Mutating a nanobody against a calcineurin-like phosphoesterase

The target is a calcineurin-like phosphoesterase domain-containing protein from Coriobacteriia.

Target sequence: MTNYYTSDLHLGHANIIKLCNRPFHTVEEMDHALIDNWNARVHRDDHVYIVGDFSFRSKRPVSDYFDKLAGHKHLIIGNHDGSWMRNFDLEAFFESVDNELMIVDRNRHVIMNHYPLMTFPRKSYLVYGHIHNDKPASYWPVLKTYEHALNASVEVNGYMPVTLDELITNNAMWRSDEA

Starting nanobody, numbered sequentially along the chain: QVQLVESGGGLVQAGGSLRLSCAASGNISNAYKMGWYRQTPGSQRELVATIEAYKNNFAGNTNYVDSVKGRFTISGDNAKNTVYLQMSSLKPEDTAVYYCNLKTYAGGGVPGGEYWGQGTQVTVSS

All structures and outcomes here come from computed predictions, not from measurements of affinity.

The first variant changes the nanobody's glutamate 52 to asparagine and lysine 55 to arginine in CDR2, and tyrosine 105 to aspartate in CDR3. Its predicted interaction is far weaker than that of the starting sequence, which remains the working design. Originally, Glu52 and Lys55 hydrogen-bond to the target's Asn21 and Asn37, respectively, while Tyr105 lies against target residues Val156, Asn157, Gly158 and Asn170. Losing that ring is plausibly costly, but the variant has no reliable pose to inspect.

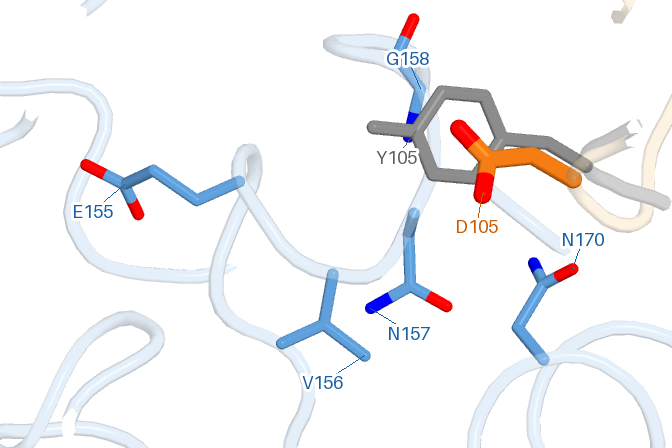
Tyrosine 105 to aspartate, overlaid on the earlier pose near target Glu155 to Gly158 and Asn170, with the old side chain gray, the new orange and target residues blue. Only one of the repeated predictions is pictured each time, with dashes for its possible hydrogen bonds; only those that persist from model to model count as bonds in the text.

A variant changing tyrosine 32 to tryptophan in CDR1, tyrosine 54 to glutamine and proline 111 to isoleucine is predicted to associate far less readily. The nanobody's Tyr54 rests on the target's Pro23, Phe24 and Tyr159 and hydrogen-bonds to its Asn37; glutamine keeps only Pro23. Trp32 trades the target's Met173 for Asp177, and position 111 stays peripheral. Lost packing may explain the drop, though no single mutation can be blamed.

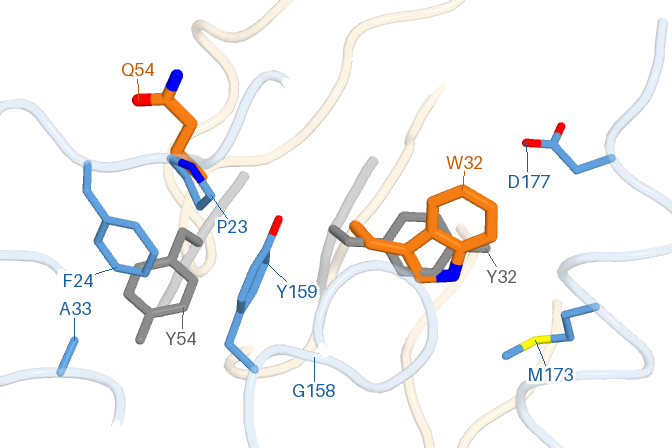
Tyrosine 54 to glutamine and tyrosine 32 to tryptophan, with target Pro23, Phe24, Tyr159, Met173 and Asp177.

By the model's reckoning, changing tyrosine 105 to tryptophan gives a stronger binder, which becomes the working design. The nanobody gives up a hydrogen bond to the backbone of the target's Glu155, but keeps the other contacts of this position and reaches the target's Trp174. A broad aromatic surface seems to be worth more here than a hydroxyl group.

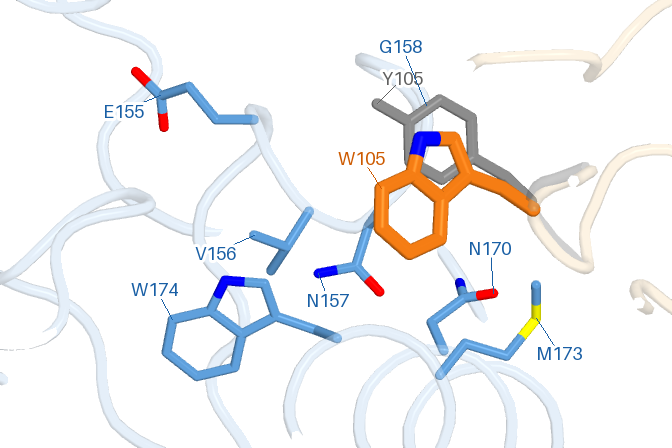
Tyrosine 105 to tryptophan, with target Glu155 to Gly158, Asn170 and Trp174.

When alanine 106 is mutated to glycine in CDR3, the modelled complex is much weaker. The backbone hydrogen bond to the target's Asn170 survives, but packing against its helical residues Glu166 and Thr169 disappears. The methyl group probably fills a small space, and glycine may also loosen the loop.

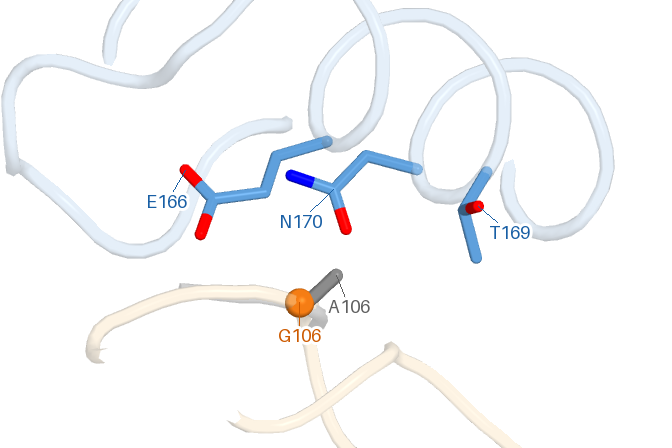
Alanine 106 to glycine, with target Glu166, Thr169 and Asn170.

Combining tyrosine 32 to alanine, tyrosine 54 to phenylalanine and alanine 106 to glycine greatly reduces predicted engagement. The pose is uncertain, but the mutations remove a ring that meets the target's Met173 and a hydroxyl suited to bonding with its Asn37. Since Gly106 is damaging alone, we cannot judge the other two.

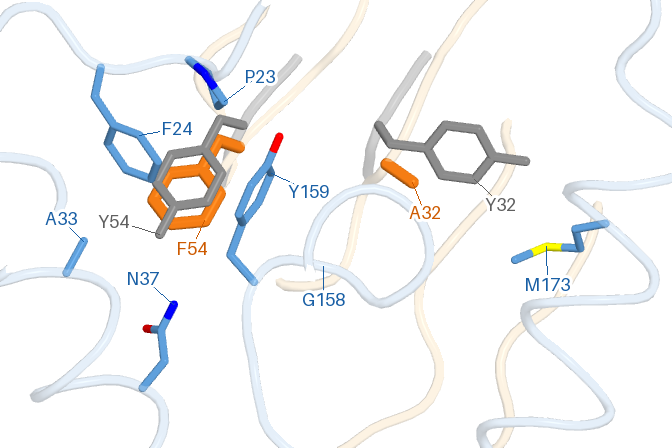
Tyrosine 54 to phenylalanine and tyrosine 32 to alanine, with target Pro23, Phe24, Asn37, Tyr159 and Met173.

With lysine 103 to asparagine, alanine 106 to arginine and glycine 107 to aspartate, all in CDR3, the predicted interaction loses much of its strength. No dependable pose emerges. Neutral asparagine cannot replace the salt bridge from Lys103 to the target's Asp177, and arginine may be too large for the space that alanine occupies.

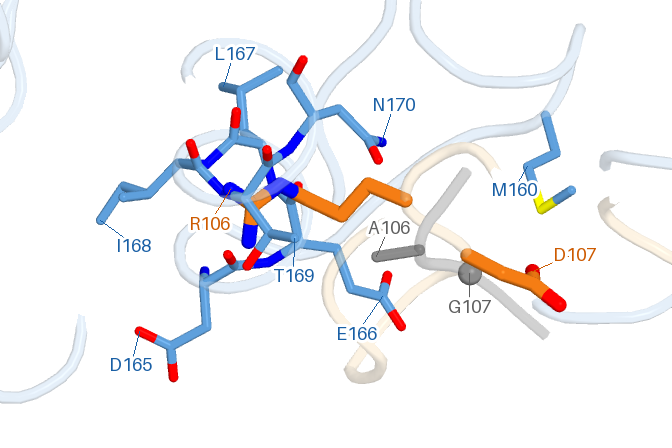
Alanine 106 to arginine and glycine 107 to aspartate, overlaid on the earlier pose near target Met160 and Asp165 to Asn170.

The variant with only glycine 107 to glutamate is expected to associate much less readily than the working design. Gly107 just brushes the target's Arg41, Met160 and Glu166. Glutamate settles against Met160, and the nanobody's Gly108 gains a backbone hydrogen bond to Glu166, but its Trp105 loses the target's Trp174. Repulsion from Glu166 or strain in the loop could outweigh the new contacts.

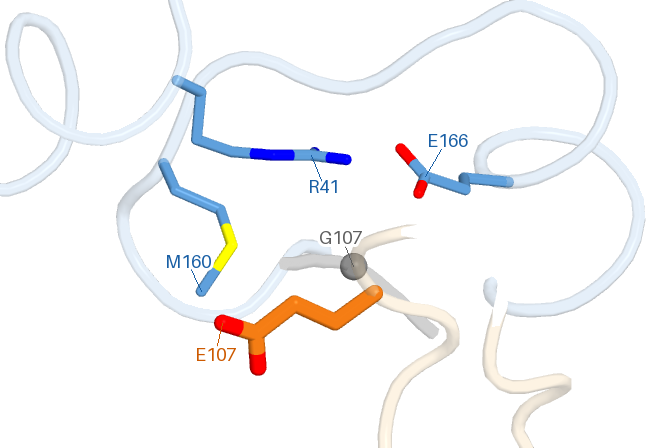
Glycine 107 to glutamate, with target Arg41, Met160 and Glu166.

The model rates a variant with lysine 33 to valine in CDR1, tyrosine 54 to leucine and glycine 107 to aspartate a far weaker binder. It cannot place the nanobody with confidence. Valine cannot make the salt bridge from Lys33 to the target's Asp177, leucine lacks tyrosine's ring and hydroxyl, and position 107 again turns acidic. Any of these could contribute.

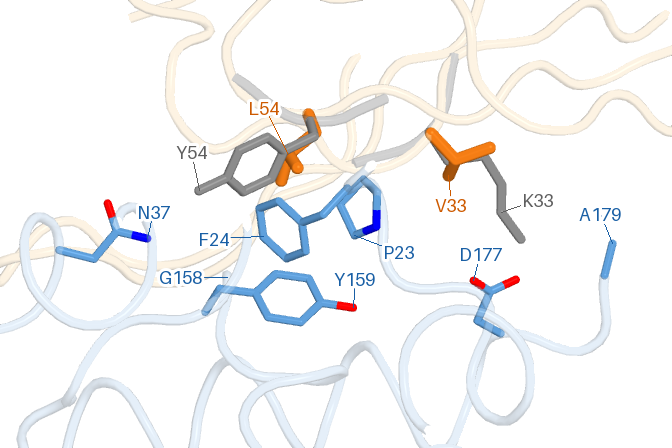
Tyrosine 54 to leucine and lysine 33 to valine, overlaid on the earlier pose near target Pro23, Phe24, Tyr159 and Asp177.

When tyrosine 54 to histidine, lysine 55 to arginine and glycine 107 to alanine are introduced together, the predicted complex is far weaker. The chemistry changes only modestly, but both CDR2 mutations alter partners of the target's Asn37. With no trustworthy pose, the cause stays open.

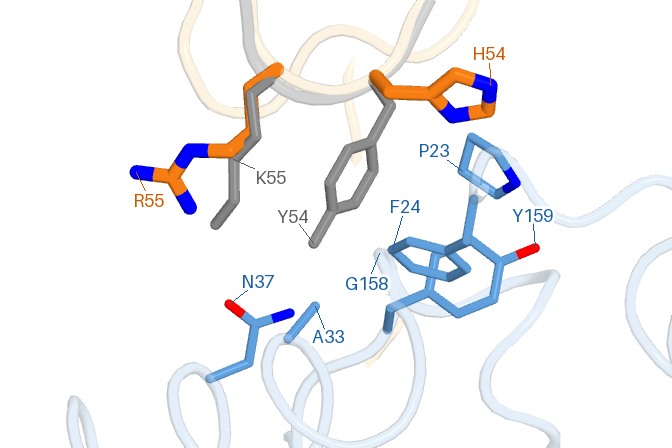
Tyrosine 54 to histidine and lysine 55 to arginine, overlaid on the earlier pose near target Pro23, Phe24, Asn37 and Tyr159.

Mutating tyrosine 54 to serine by itself reduces predicted engagement. Serine still touches the target's Pro23 but loses Phe24, Tyr159 and the hydrogen bond to Asn37. A hydroxyl on so short a side chain apparently cannot stand in for one carried on a ring.

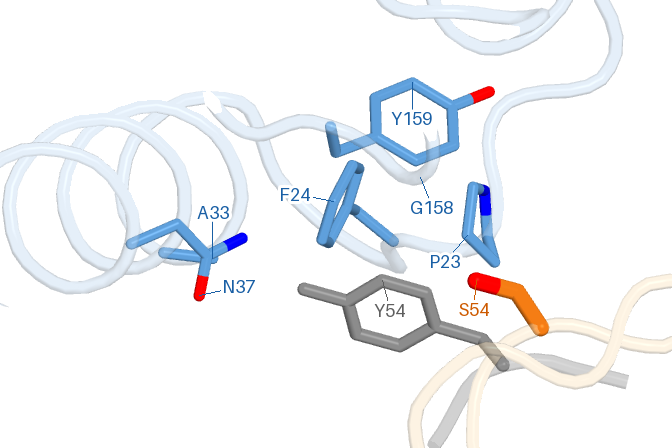
Tyrosine 54 to serine, with target Pro23, Phe24, Asn37 and Tyr159.

Changing tyrosine 54 to arginine weakens the computed interaction sharply. Arginine also keeps only the target's Pro23, and the nanobody's neighboring Lys55 loses its bond to the target's Asn37. Length does not restore the packing, and a bulky charged group may disturb this aromatic patch more than serine does.

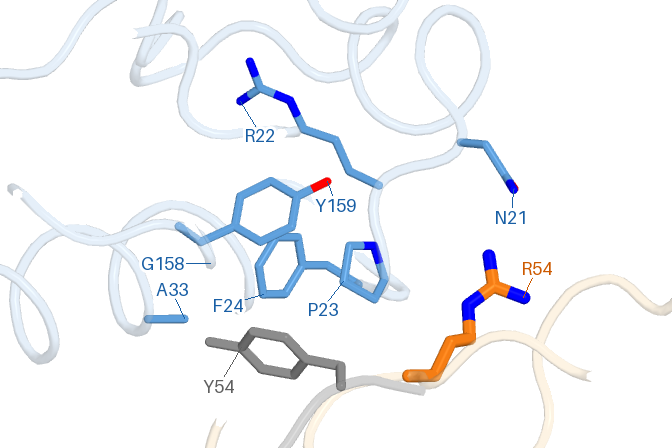
Tyrosine 54 to arginine, with target Asn21 to Phe24 and Tyr159.

A variant carrying asparagine 30 to glutamate in CDR1, asparagine 56 to glycine in CDR2 and glycine 108 to serine in CDR3 is predicted to associate more readily, and becomes the working design. Glu30 lies against the target's Met160, which asparagine only grazed. The nanobody's Lys55 switches its hydrogen bond from the target's Asn37 to the backbone of Gly158. Position 56 makes no lasting contact before or after, and position 108 remains marginal. The added packing may help, but the credit belongs to the set.

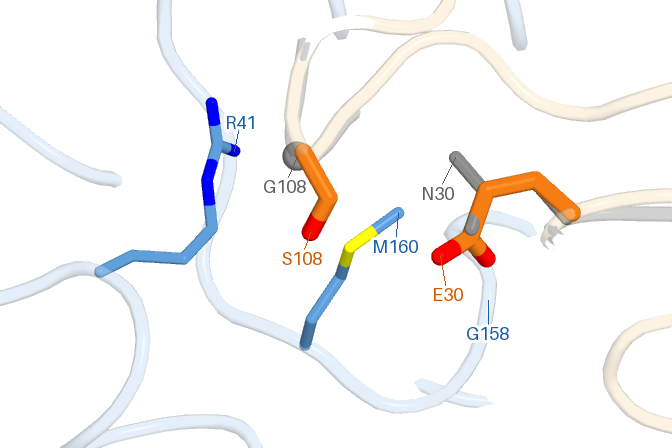
Glycine 108 to serine and asparagine 30 to glutamate, with target Arg41, Gly158 and Met160.

In the model, serine 108 to aspartate makes a much weaker binder. Serine lightly touches the target's Arg41, Met160 and Glu166, whereas aspartate holds no stable contact. The pose shifts, and the nanobody's Lys55 loses its bond to the target's Gly158. As at position 107, negative charge near Glu166 is a possible cause.

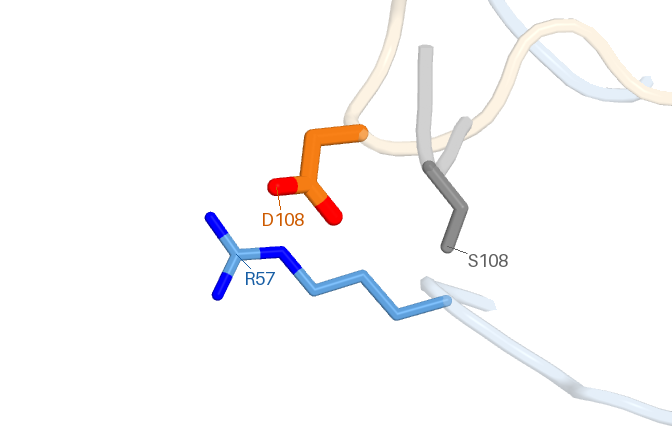
Serine 108 to aspartate, with the old binder overlaid on the new pose and target Arg57 drawn.

When lysine 55 to glycine, tryptophan 105 to tyrosine and serine 108 to glycine are combined, the modelled complex is far weaker. Gly55 loses the bond to the target's Gly158, and Gly108 no longer brushes its Glu166. Tyr105 regains the target's Glu155 backbone but misses Asn170. This agrees with the earlier preference for tryptophan without isolating it.

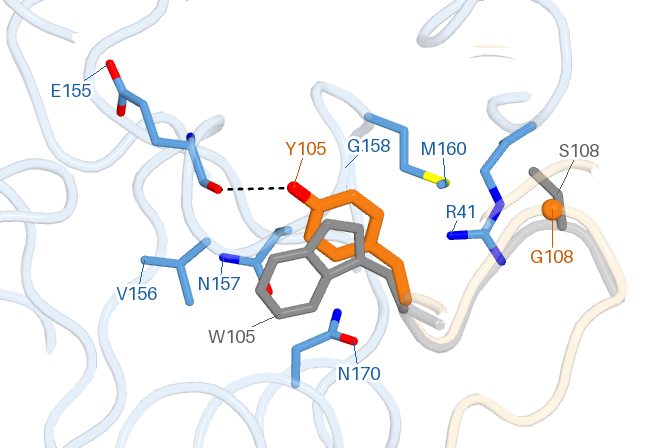
Tryptophan 105 to tyrosine and serine 108 to glycine, with target Arg41, Glu155 to Gly158, Met160 and Asn170.

Changing lysine 33 to leucine, tyrosine 54 to glutamate and glycine 113 to lysine greatly reduces predicted engagement, and leaves the pose unresolved. The nanobody loses a positive partner for the target's Asp177 and the ring that meets its Phe24 and Tyr159. Its Gly113, in CDR3, only skims the target's Met173, so the effect of lysine there is unclear.

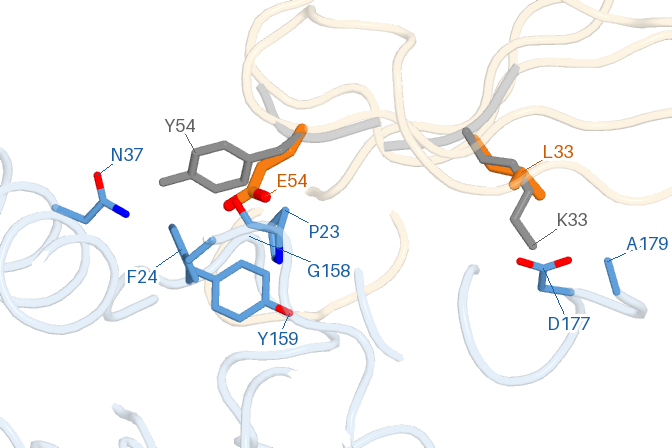
Tyrosine 54 to glutamate and lysine 33 to leucine, overlaid on the earlier pose near target Pro23, Phe24, Tyr159 and Asp177.

The best design overall carries Glu30, Gly56, Trp105 and Ser108. Its interface is modelled with confidence, and it is predicted to bind far better than the starting nanobody.

Final sequence: QVQLVESGGGLVQAGGSLRLSCAASGNISEAYKMGWYRQTPGSQRELVATIEAYKGNFAGNTNYVDSVKGRFTISGDNAKNTVYLQMSSLKPEDTAVYYCNLKTWAGSGVPGGEYWGQGTQVTVSS

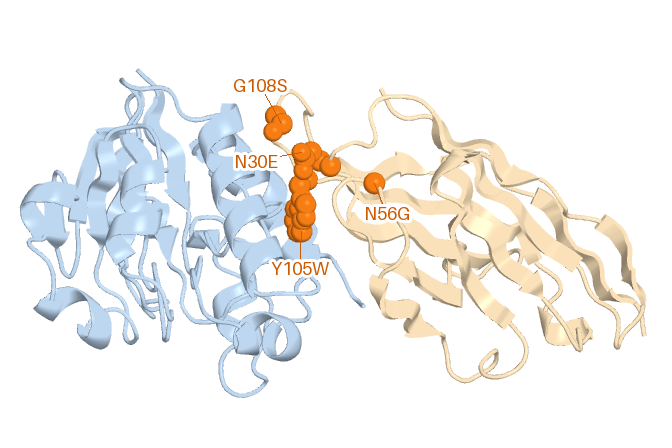
The whole final complex, with the target pale blue, the nanobody pale orange and the side chains that differ from the start as orange spheres.

Against this target, the predictions favor two aromatic anchors on the nanobody: tyrosine at 54, facing the target's Pro23, Phe24, Tyr159 and Asn37, and tryptophan at 105, across its Val156 to Gly158 and Asn170. They also favor alanine at 106, whose methyl group meets the target's Glu166 and Thr169.

Support for the other nanobody positions comes only from contacts and combined mutations. It suggests keeping Lys33 and Lys103 near the target's Asp177, Tyr32 on its Met173, Lys55 as a donor to its Gly158 backbone, and Glu30 on its Met160, together with Gly56 and Ser108. The predictions argue against replacing the ring at 54 with a small polar or charged group, trimming 106 to glycine, or placing an acidic side chain at 107 or 108.